The target is a PfkB family carbohydrate kinase from Alphaproteobacteria, possibly one domain of it: MLNPAPARALHPSIFKHVDVLIPNESELRILLGLKPDDPSPSRDLAIRLRRLGVGTVVVTLGREGVLILSDEHDLHIRAPEVAVVDTTGAGDAFCSGFAVALAEGKSIPEAARYGTLCGSWACTKLGVVPSLGRRHEIEAFAKEIQ

The starting design is an 83-residue minibinder: SDEELIEVLEEIIEVVPDNSPEEVVKAAKELAERHPGVLQAEESKGRYVLIIFVNGVSKFVLVKKAKPQDIYDLLKAIVEDLR

The site comprises a target strand at Asp19–Leu21, the loops and short helices around it, and a helix spanning Asp92–Glu104. The binder lays its third strand alongside the target strand, sets its first two strands against that helix, and brings its third helix to target Ile14 and His17. All structures and binding effects here are computed predictions, not measurements.

Each trial changes the parent sequence, meaning the best binder so far. Target residues are marked as such; all others are the binder's.

Is p.Gln40Arg + p.Glu42Ala + p.Ala66His expected to be affinity-enhancing or affinity-reducing?

Result: Expected to be neither, so the parent stays. Arg40 gains a salt bridge to target Asp92 but loses Gln40's hydrogen bond to the target Ser96 backbone. Ala42 still meets target Ala99 and Val100, and loop residue His66 adds a hydrogen bond to target Asp19. Gains and losses may cancel.

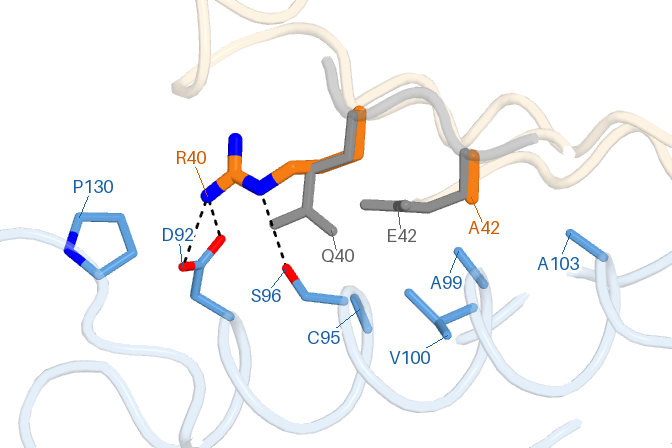
p.Gln40Arg and p.Glu42Ala near target Asp92, Ser96, Ala99 and Val100, with old side chains gray, new ones orange and target residues blue. The close-ups each come from a single predicted structure, whose polar contacts are dashed; some don't hold up in repeat predictions, and the text doesn't count them.

Will p.Gln40Arg + p.Ser58Pro + p.Leu74Phe let the binder engage the target more strongly?

Result: No, less strongly, by prediction. In the third strand, Pro58 trades serine's hydrogen bond to the target Ile22 backbone for contact with target Leu10, Leu21 and Leu31. Arg40 forms no salt bridge, and Phe74 merely keeps leucine's contact with target His17. Lost hydrogen bonding may be the cost.

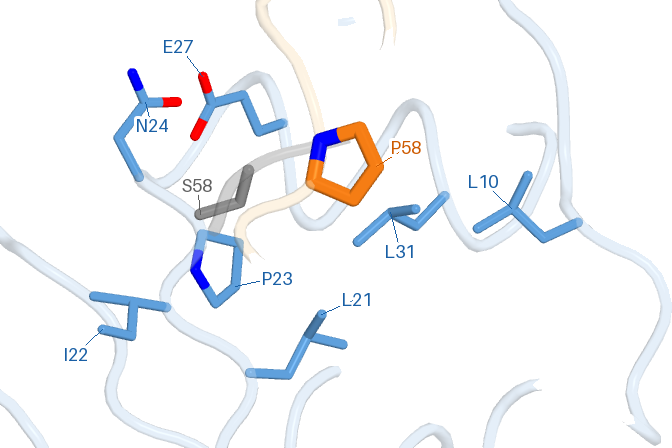
p.Ser58Pro beside target Leu10, Leu21, Ile22 and Leu31.

Does p.Gln40Lys + p.Glu42Leu + p.Leu62Ile give better affinity than the parent sequence has?

Result: No, far poorer predicted affinity. Gln40 and Glu42 had faced the target helix, while Leu62 only grazed the target. The variant cannot be placed reliably, so contacts cannot explain the loss.

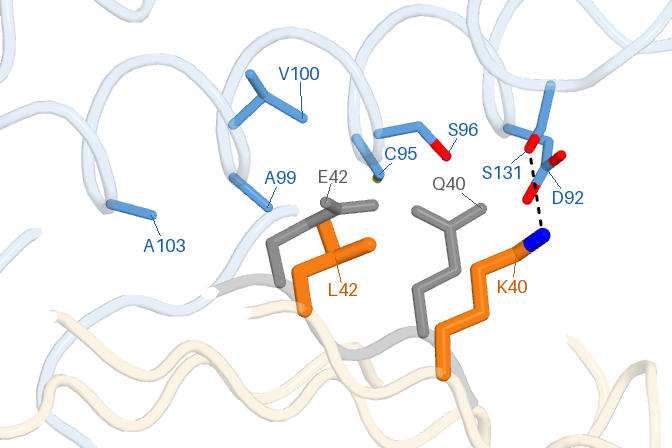
p.Gln40Lys and p.Glu42Leu near target Ser96, Ala99 and Val100.

Does p.Ser44Gln + p.Phe53Leu + p.Phe60Lys compromise binding relative to the parent sequence?

Result: Yes, predicted binding suffers badly, and the binding mode is uncertain. Ser44 had touched target Ala103, and Phe53 target Cys95. Phe60 had nestled among target Leu10, Ile14, Val18 and Leu21, a greasy patch that probably suits a charged lysine poorly.

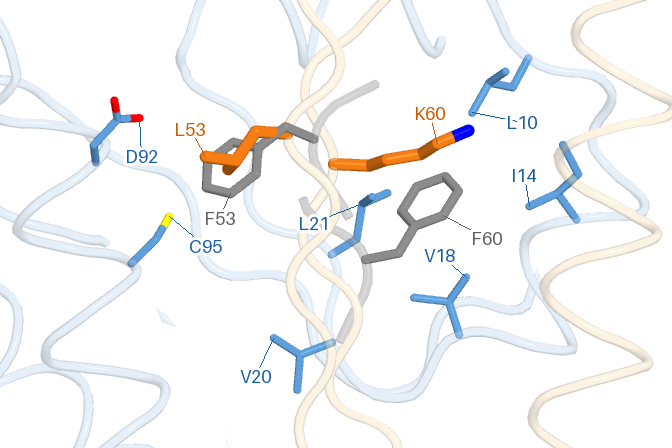
p.Phe60Lys and p.Phe53Leu, laid onto the parent's pose, near target Leu10, Ile14, Leu21 and Cys95.

Should p.Glu42Ile + p.Val49Tyr + p.Asp81Glu raise or lower affinity?

Result: It is expected to lower it greatly, with no dependable pose. Glu42 and Val49 had lain against the target helix around Ala99, where tyrosine may be too bulky. A longer side chain at 81 could also upset aspartate's hydrogen bond to the target His11 backbone.

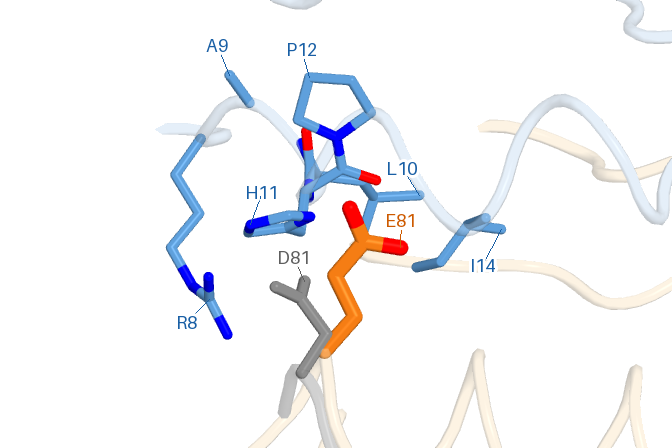
p.Asp81Glu, laid onto the parent's pose, near target Leu10, His11 and Ile14.

Will p.Ser58Pro + p.Phe60Ile + p.Leu74Phe make the binder hold more strongly?

Result: No, much less strongly in the model. Pro58 loses the hydrogen bond to target Ile22, and Ile60 only brushes the patch that phenylalanine filled. Phe74 stays on target His17, but the third strand appears to loosen.

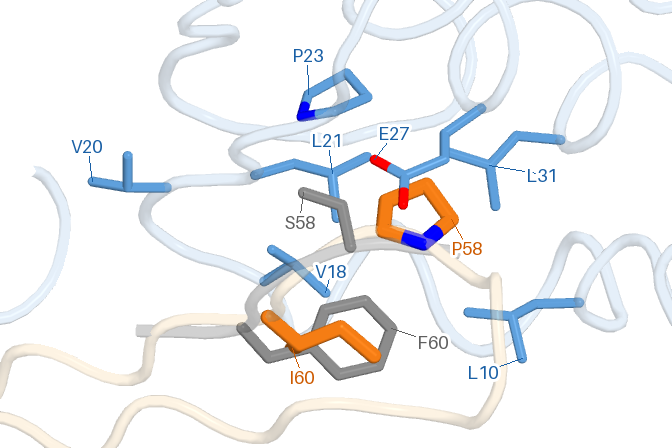
p.Phe60Ile and p.Ser58Pro near target Val18, Val20, Leu21 and Pro23.

Does p.Glu43Asp + p.Phe53Trp + p.Ala77Met improve on the parent's affinity?

Result: No, computed affinity is poorer. Position 43 remains peripheral, and helix residue Met77 reaches target Ser13, Ile14 and His17. Trp53 leaves target Cys95 to hydrogen-bond with target Asp92, while Gln40 loses its bond to the target Ser96 backbone. The larger ring may disturb the fit along that helix.

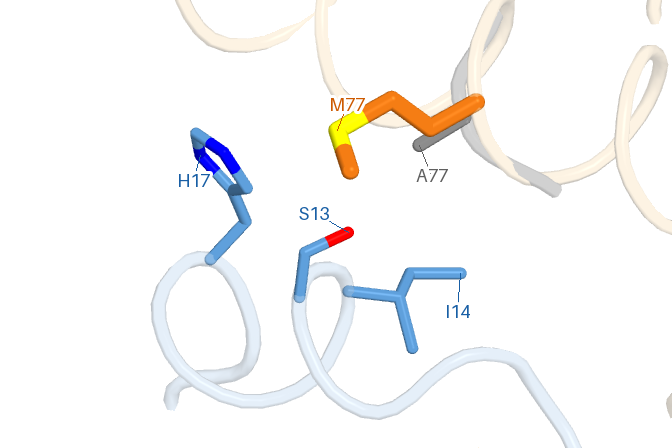
p.Ala77Met beside target Ser13, Ile14 and His17.

Does p.Gln40Leu + p.Ile51Phe + p.Leu82Ile compromise binding?

Result: Yes, severely, according to a prediction that yields no trustworthy pose. Leucine cannot reproduce Gln40's hydrogen bonds to target Ser96, and phenylalanine may crowd the spot where Ile51 met target Cys95 and Ala99. Leu82 had no lasting contact.

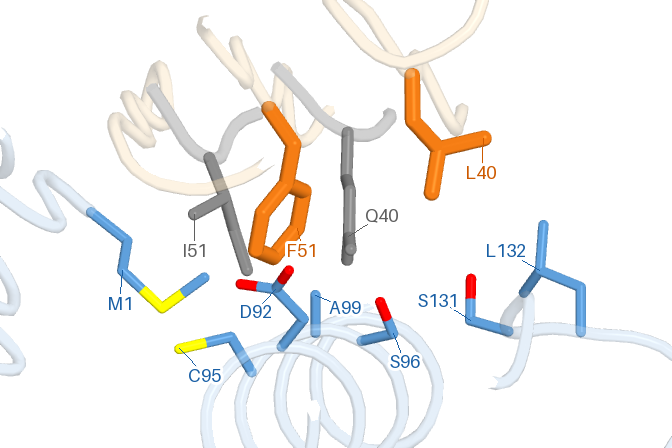
p.Ile51Phe and p.Gln40Leu near target Cys95, Ser96 and Ala99.

Is p.Ile51Tyr + p.Gly56Val + p.Ser58Asn expected to enhance or reduce affinity?

Result: Expected to reduce it sharply, again without a reliable placement. A second aromatic at 51 hints at limited room. However, Val56 may also strain a glycine loop, and Asn58 replaces the serine bonded to target Ile22.

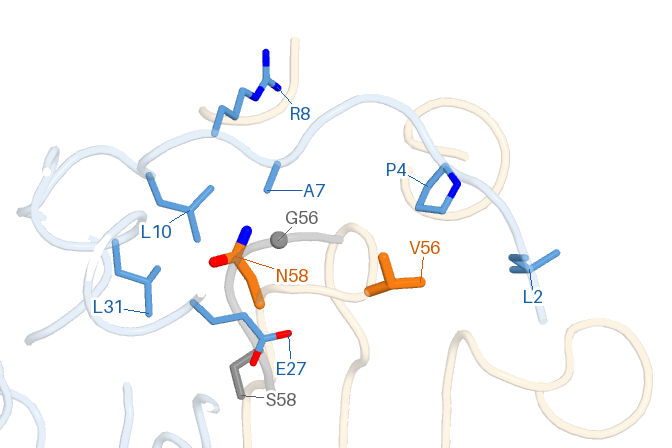
p.Ser58Asn and p.Gly56Val near target Ala7, Leu10, Glu27 and Leu31.

Will p.Gln40Arg + p.Phe60Ile + p.Ala77Leu let the binder engage more strongly?

Result: Yes, more strongly as modelled, and this becomes the parent sequence. Ile60 leaves phenylalanine's patch for target Ile22 and Cys95. Lys59 gives up its backbone pairing with target Ile22 and its salt bridge to target Glu27, moving to target Leu10. The third strand seems to have shifted register, which may explain why Ile60 fares differently this time. Leu77 adds packing on target Ser13 and Ile14, while Arg40 simply rests on target Ser96.

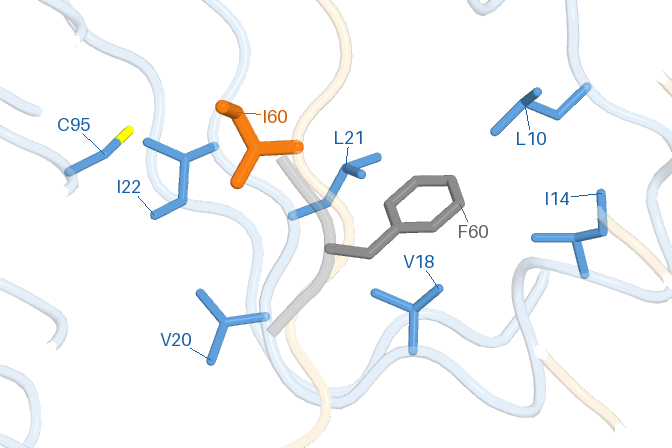
p.Phe60Ile among target Leu10, Val18, Leu21, Ile22 and Cys95.

Does p.Glu42Ala + p.Lys59Leu + p.Ala66His give better affinity than the parent has?

Result: Yes, better predicted affinity, and all three changes carry forward. Lys59 had bonded to the target Arg8 backbone and touched target Leu10 and Leu31. Leu59 instead settles on target Val18 and Leu21, a natural home for a nonpolar side chain. Ala42 keeps its helix contacts, His66 hydrogen-bonds to target Asp19, and Arg40 gains a salt bridge to target Asp92. The changes at 42 and 66 brought no net gain alongside Arg40 earlier, so leucine or the shifted strand may be the difference.

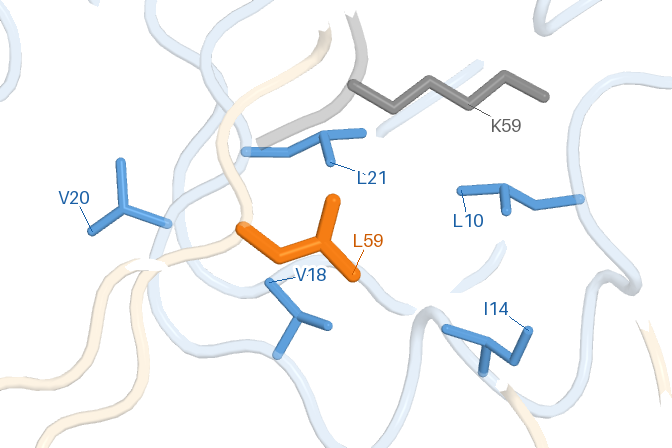
p.Lys59Leu near target Leu10, Val18 and Leu21, with the old binder laid onto the new pose.

Does p.Asn55His + p.Ser58Pro + p.Leu74Phe compromise binding relative to the parent?

Result: No, it is a predicted improvement and becomes the parent sequence. Loop residue His55 reaches target Arg8, and Phe74 adds target Val18 to leucine's contacts with target Ile14 and His17. Pro58 retains the backbone pairing with target Ile22 and adds packing on target Cys95. Proline featured in two earlier losses, but the shifted strand apparently needs only this residue's carbonyl, which proline can supply.

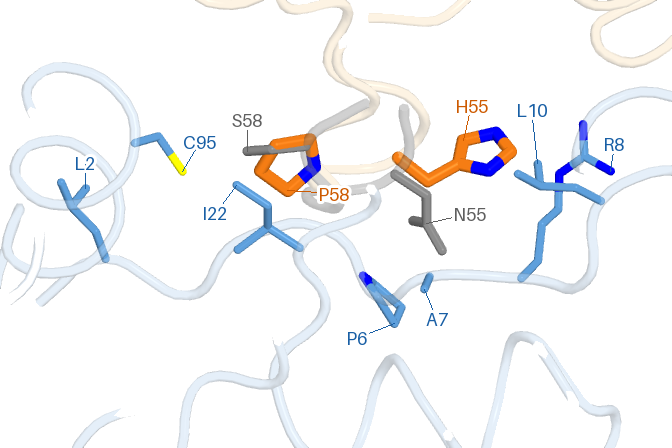
p.Ser58Pro and p.Asn55His near target Arg8, Ile22 and Cys95.

Is p.Leu59Gln + p.Val61Leu + p.Lys65Arg expected to be affinity-enhancing or affinity-reducing?

Result: Expected to be reducing. Gln59 still touches target Val18 and Leu21, but a polar amide probably suits them less well. Arg65 loses lysine's salt bridge to target Asp19, and position 61 stays marginal.

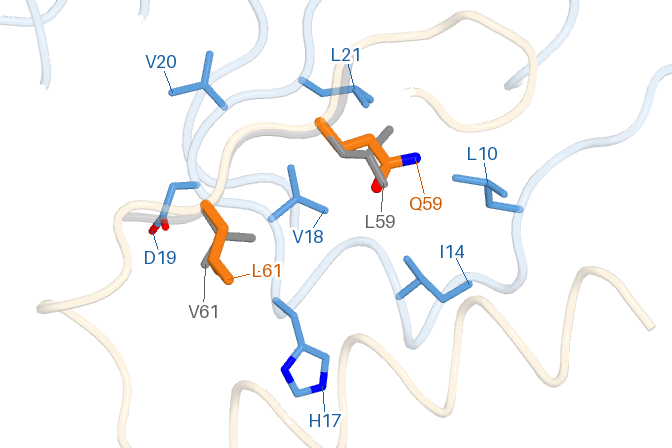
p.Leu59Gln and p.Val61Leu near target Val18, Asp19 and Leu21.

Will p.Asn19Gly + p.Ser20Thr + p.Ser44Asp strengthen engagement?

Result: No, predicted binding is about as strong, and the parent stays. Binder loop positions 19 and 20 make no steady target contact, and Asp44 touches target Ala103 and Glu104 just as serine does.

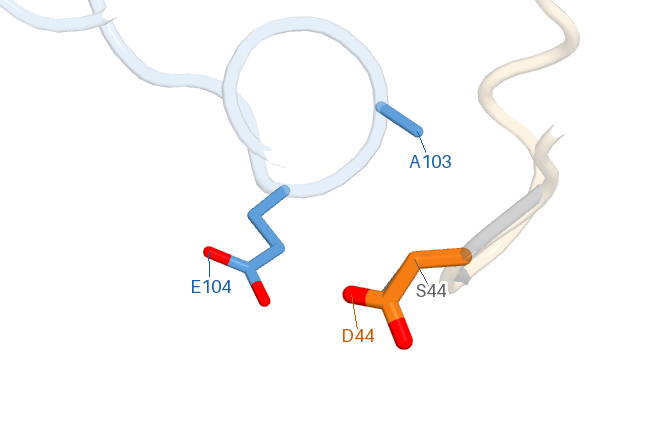
p.Ser44Asp beside target Ala103 and Glu104.

Does p.His55Glu + p.Leu62Asn + p.Asp81Thr give the binder better affinity?

Result: No, poorer computed affinity. Glu55 hardly reaches target Arg8 despite its opposite charge. Asn62 keeps the backbone bond to target Asp19 but loses leucine's packing there. Thr81 drops the hydrogen bond to the target His11 backbone. Each loss could contribute.

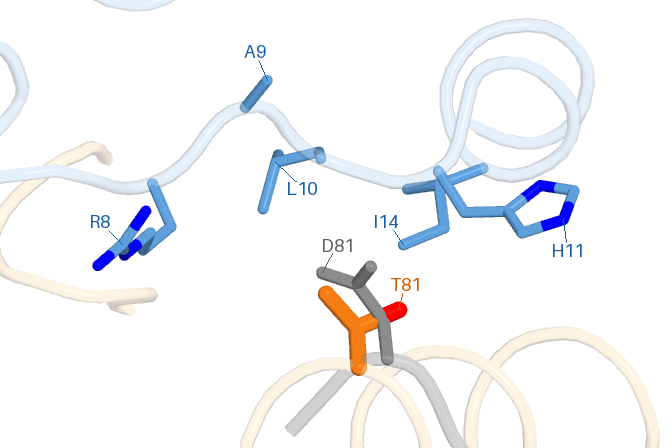
p.Asp81Thr near target His11 and Ile14.

Does p.Ser1Gly + p.Pro17Lys + p.Ser44Asp compromise binding?

Result: No, it roughly matches the parent's predicted binding and is not kept. Binder positions 1 and 17 lie outside the interface, and Asp44 again preserves serine's contacts. A new hydrogen bond from Arg47 to the target Ala103 backbone brings no clear benefit.

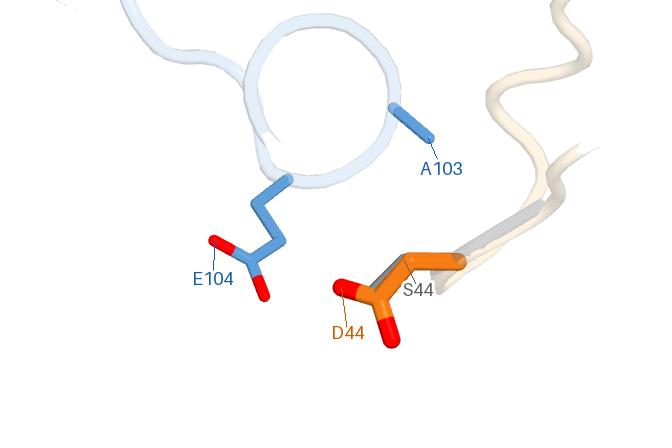
p.Ser44Asp next to target Ala103 and Glu104.

Should p.Val49Gln + p.Pro58Asp + p.Lys65Leu enhance or reduce affinity?

Result: It is expected to reduce it greatly. Gln49 hydrogen-bonds to the target Ala99 backbone but abandons valine's packing on target Leu102 and Ala103. Asp58 keeps proline's contacts, though it probably pays for placing charge against target Ile22 and Cys95. Leu65 forfeits the salt bridge to target Asp19.

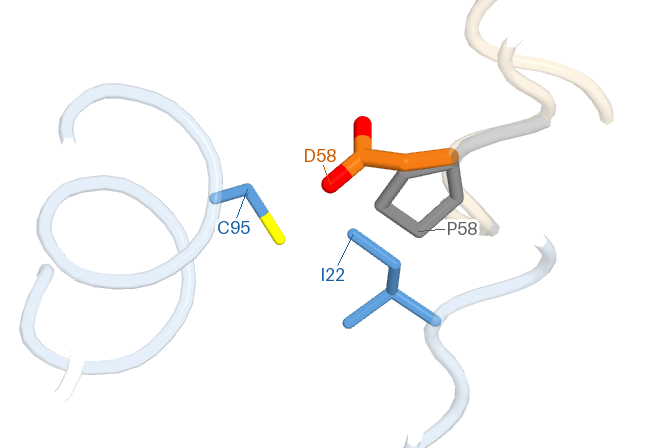
p.Pro58Asp beside target Ile22 and Cys95.

The best design overall combines p.Gln40Arg + p.Glu42Ala + p.Asn55His + p.Ser58Pro + p.Lys59Leu + p.Phe60Ile + p.Ala66His + p.Leu74Phe + p.Ala77Leu. It is predicted to bind far better than the start, with a confidently modelled interface: SDEELIEVLEEIIEVVPDNSPEEVVKAAKELAERHPGVLRAAESKGRYVLIIFVHGVPLIVLVKKHKPQDIYDFLKLIVEDLR

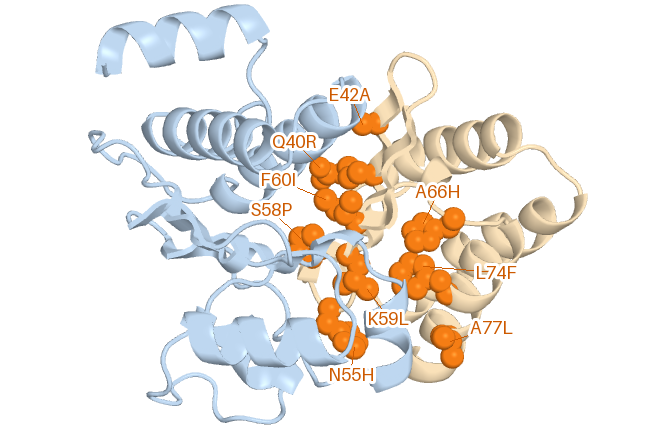
The final complex, with the target pale blue, the binder pale orange and side chains that differ from the start as orange spheres.

So what does this target want? The predictions favor an edge strand that pairs with the target backbone at Asp19, Val20 and Ile22 and carries nonpolar side chains, here Pro58, Leu59 and Ile60. They favor compact residues at 42, 49 and 51 against the target helix, and hydrophobic ones at 74, 77 and 78 around target Ser13 and Ile14. Polar contacts ring this core: Arg40 to target Asp92, Lys65 and His66 to target Asp19, and Asp81 to the target His11 backbone.

They disfavor aromatics at 49 or 51, charged or amide side chains at 58–60, and giving up Lys65 or Asp81. Changes always came in groups, so these preferences are inferences, and those in the edge strand appear to depend on its register.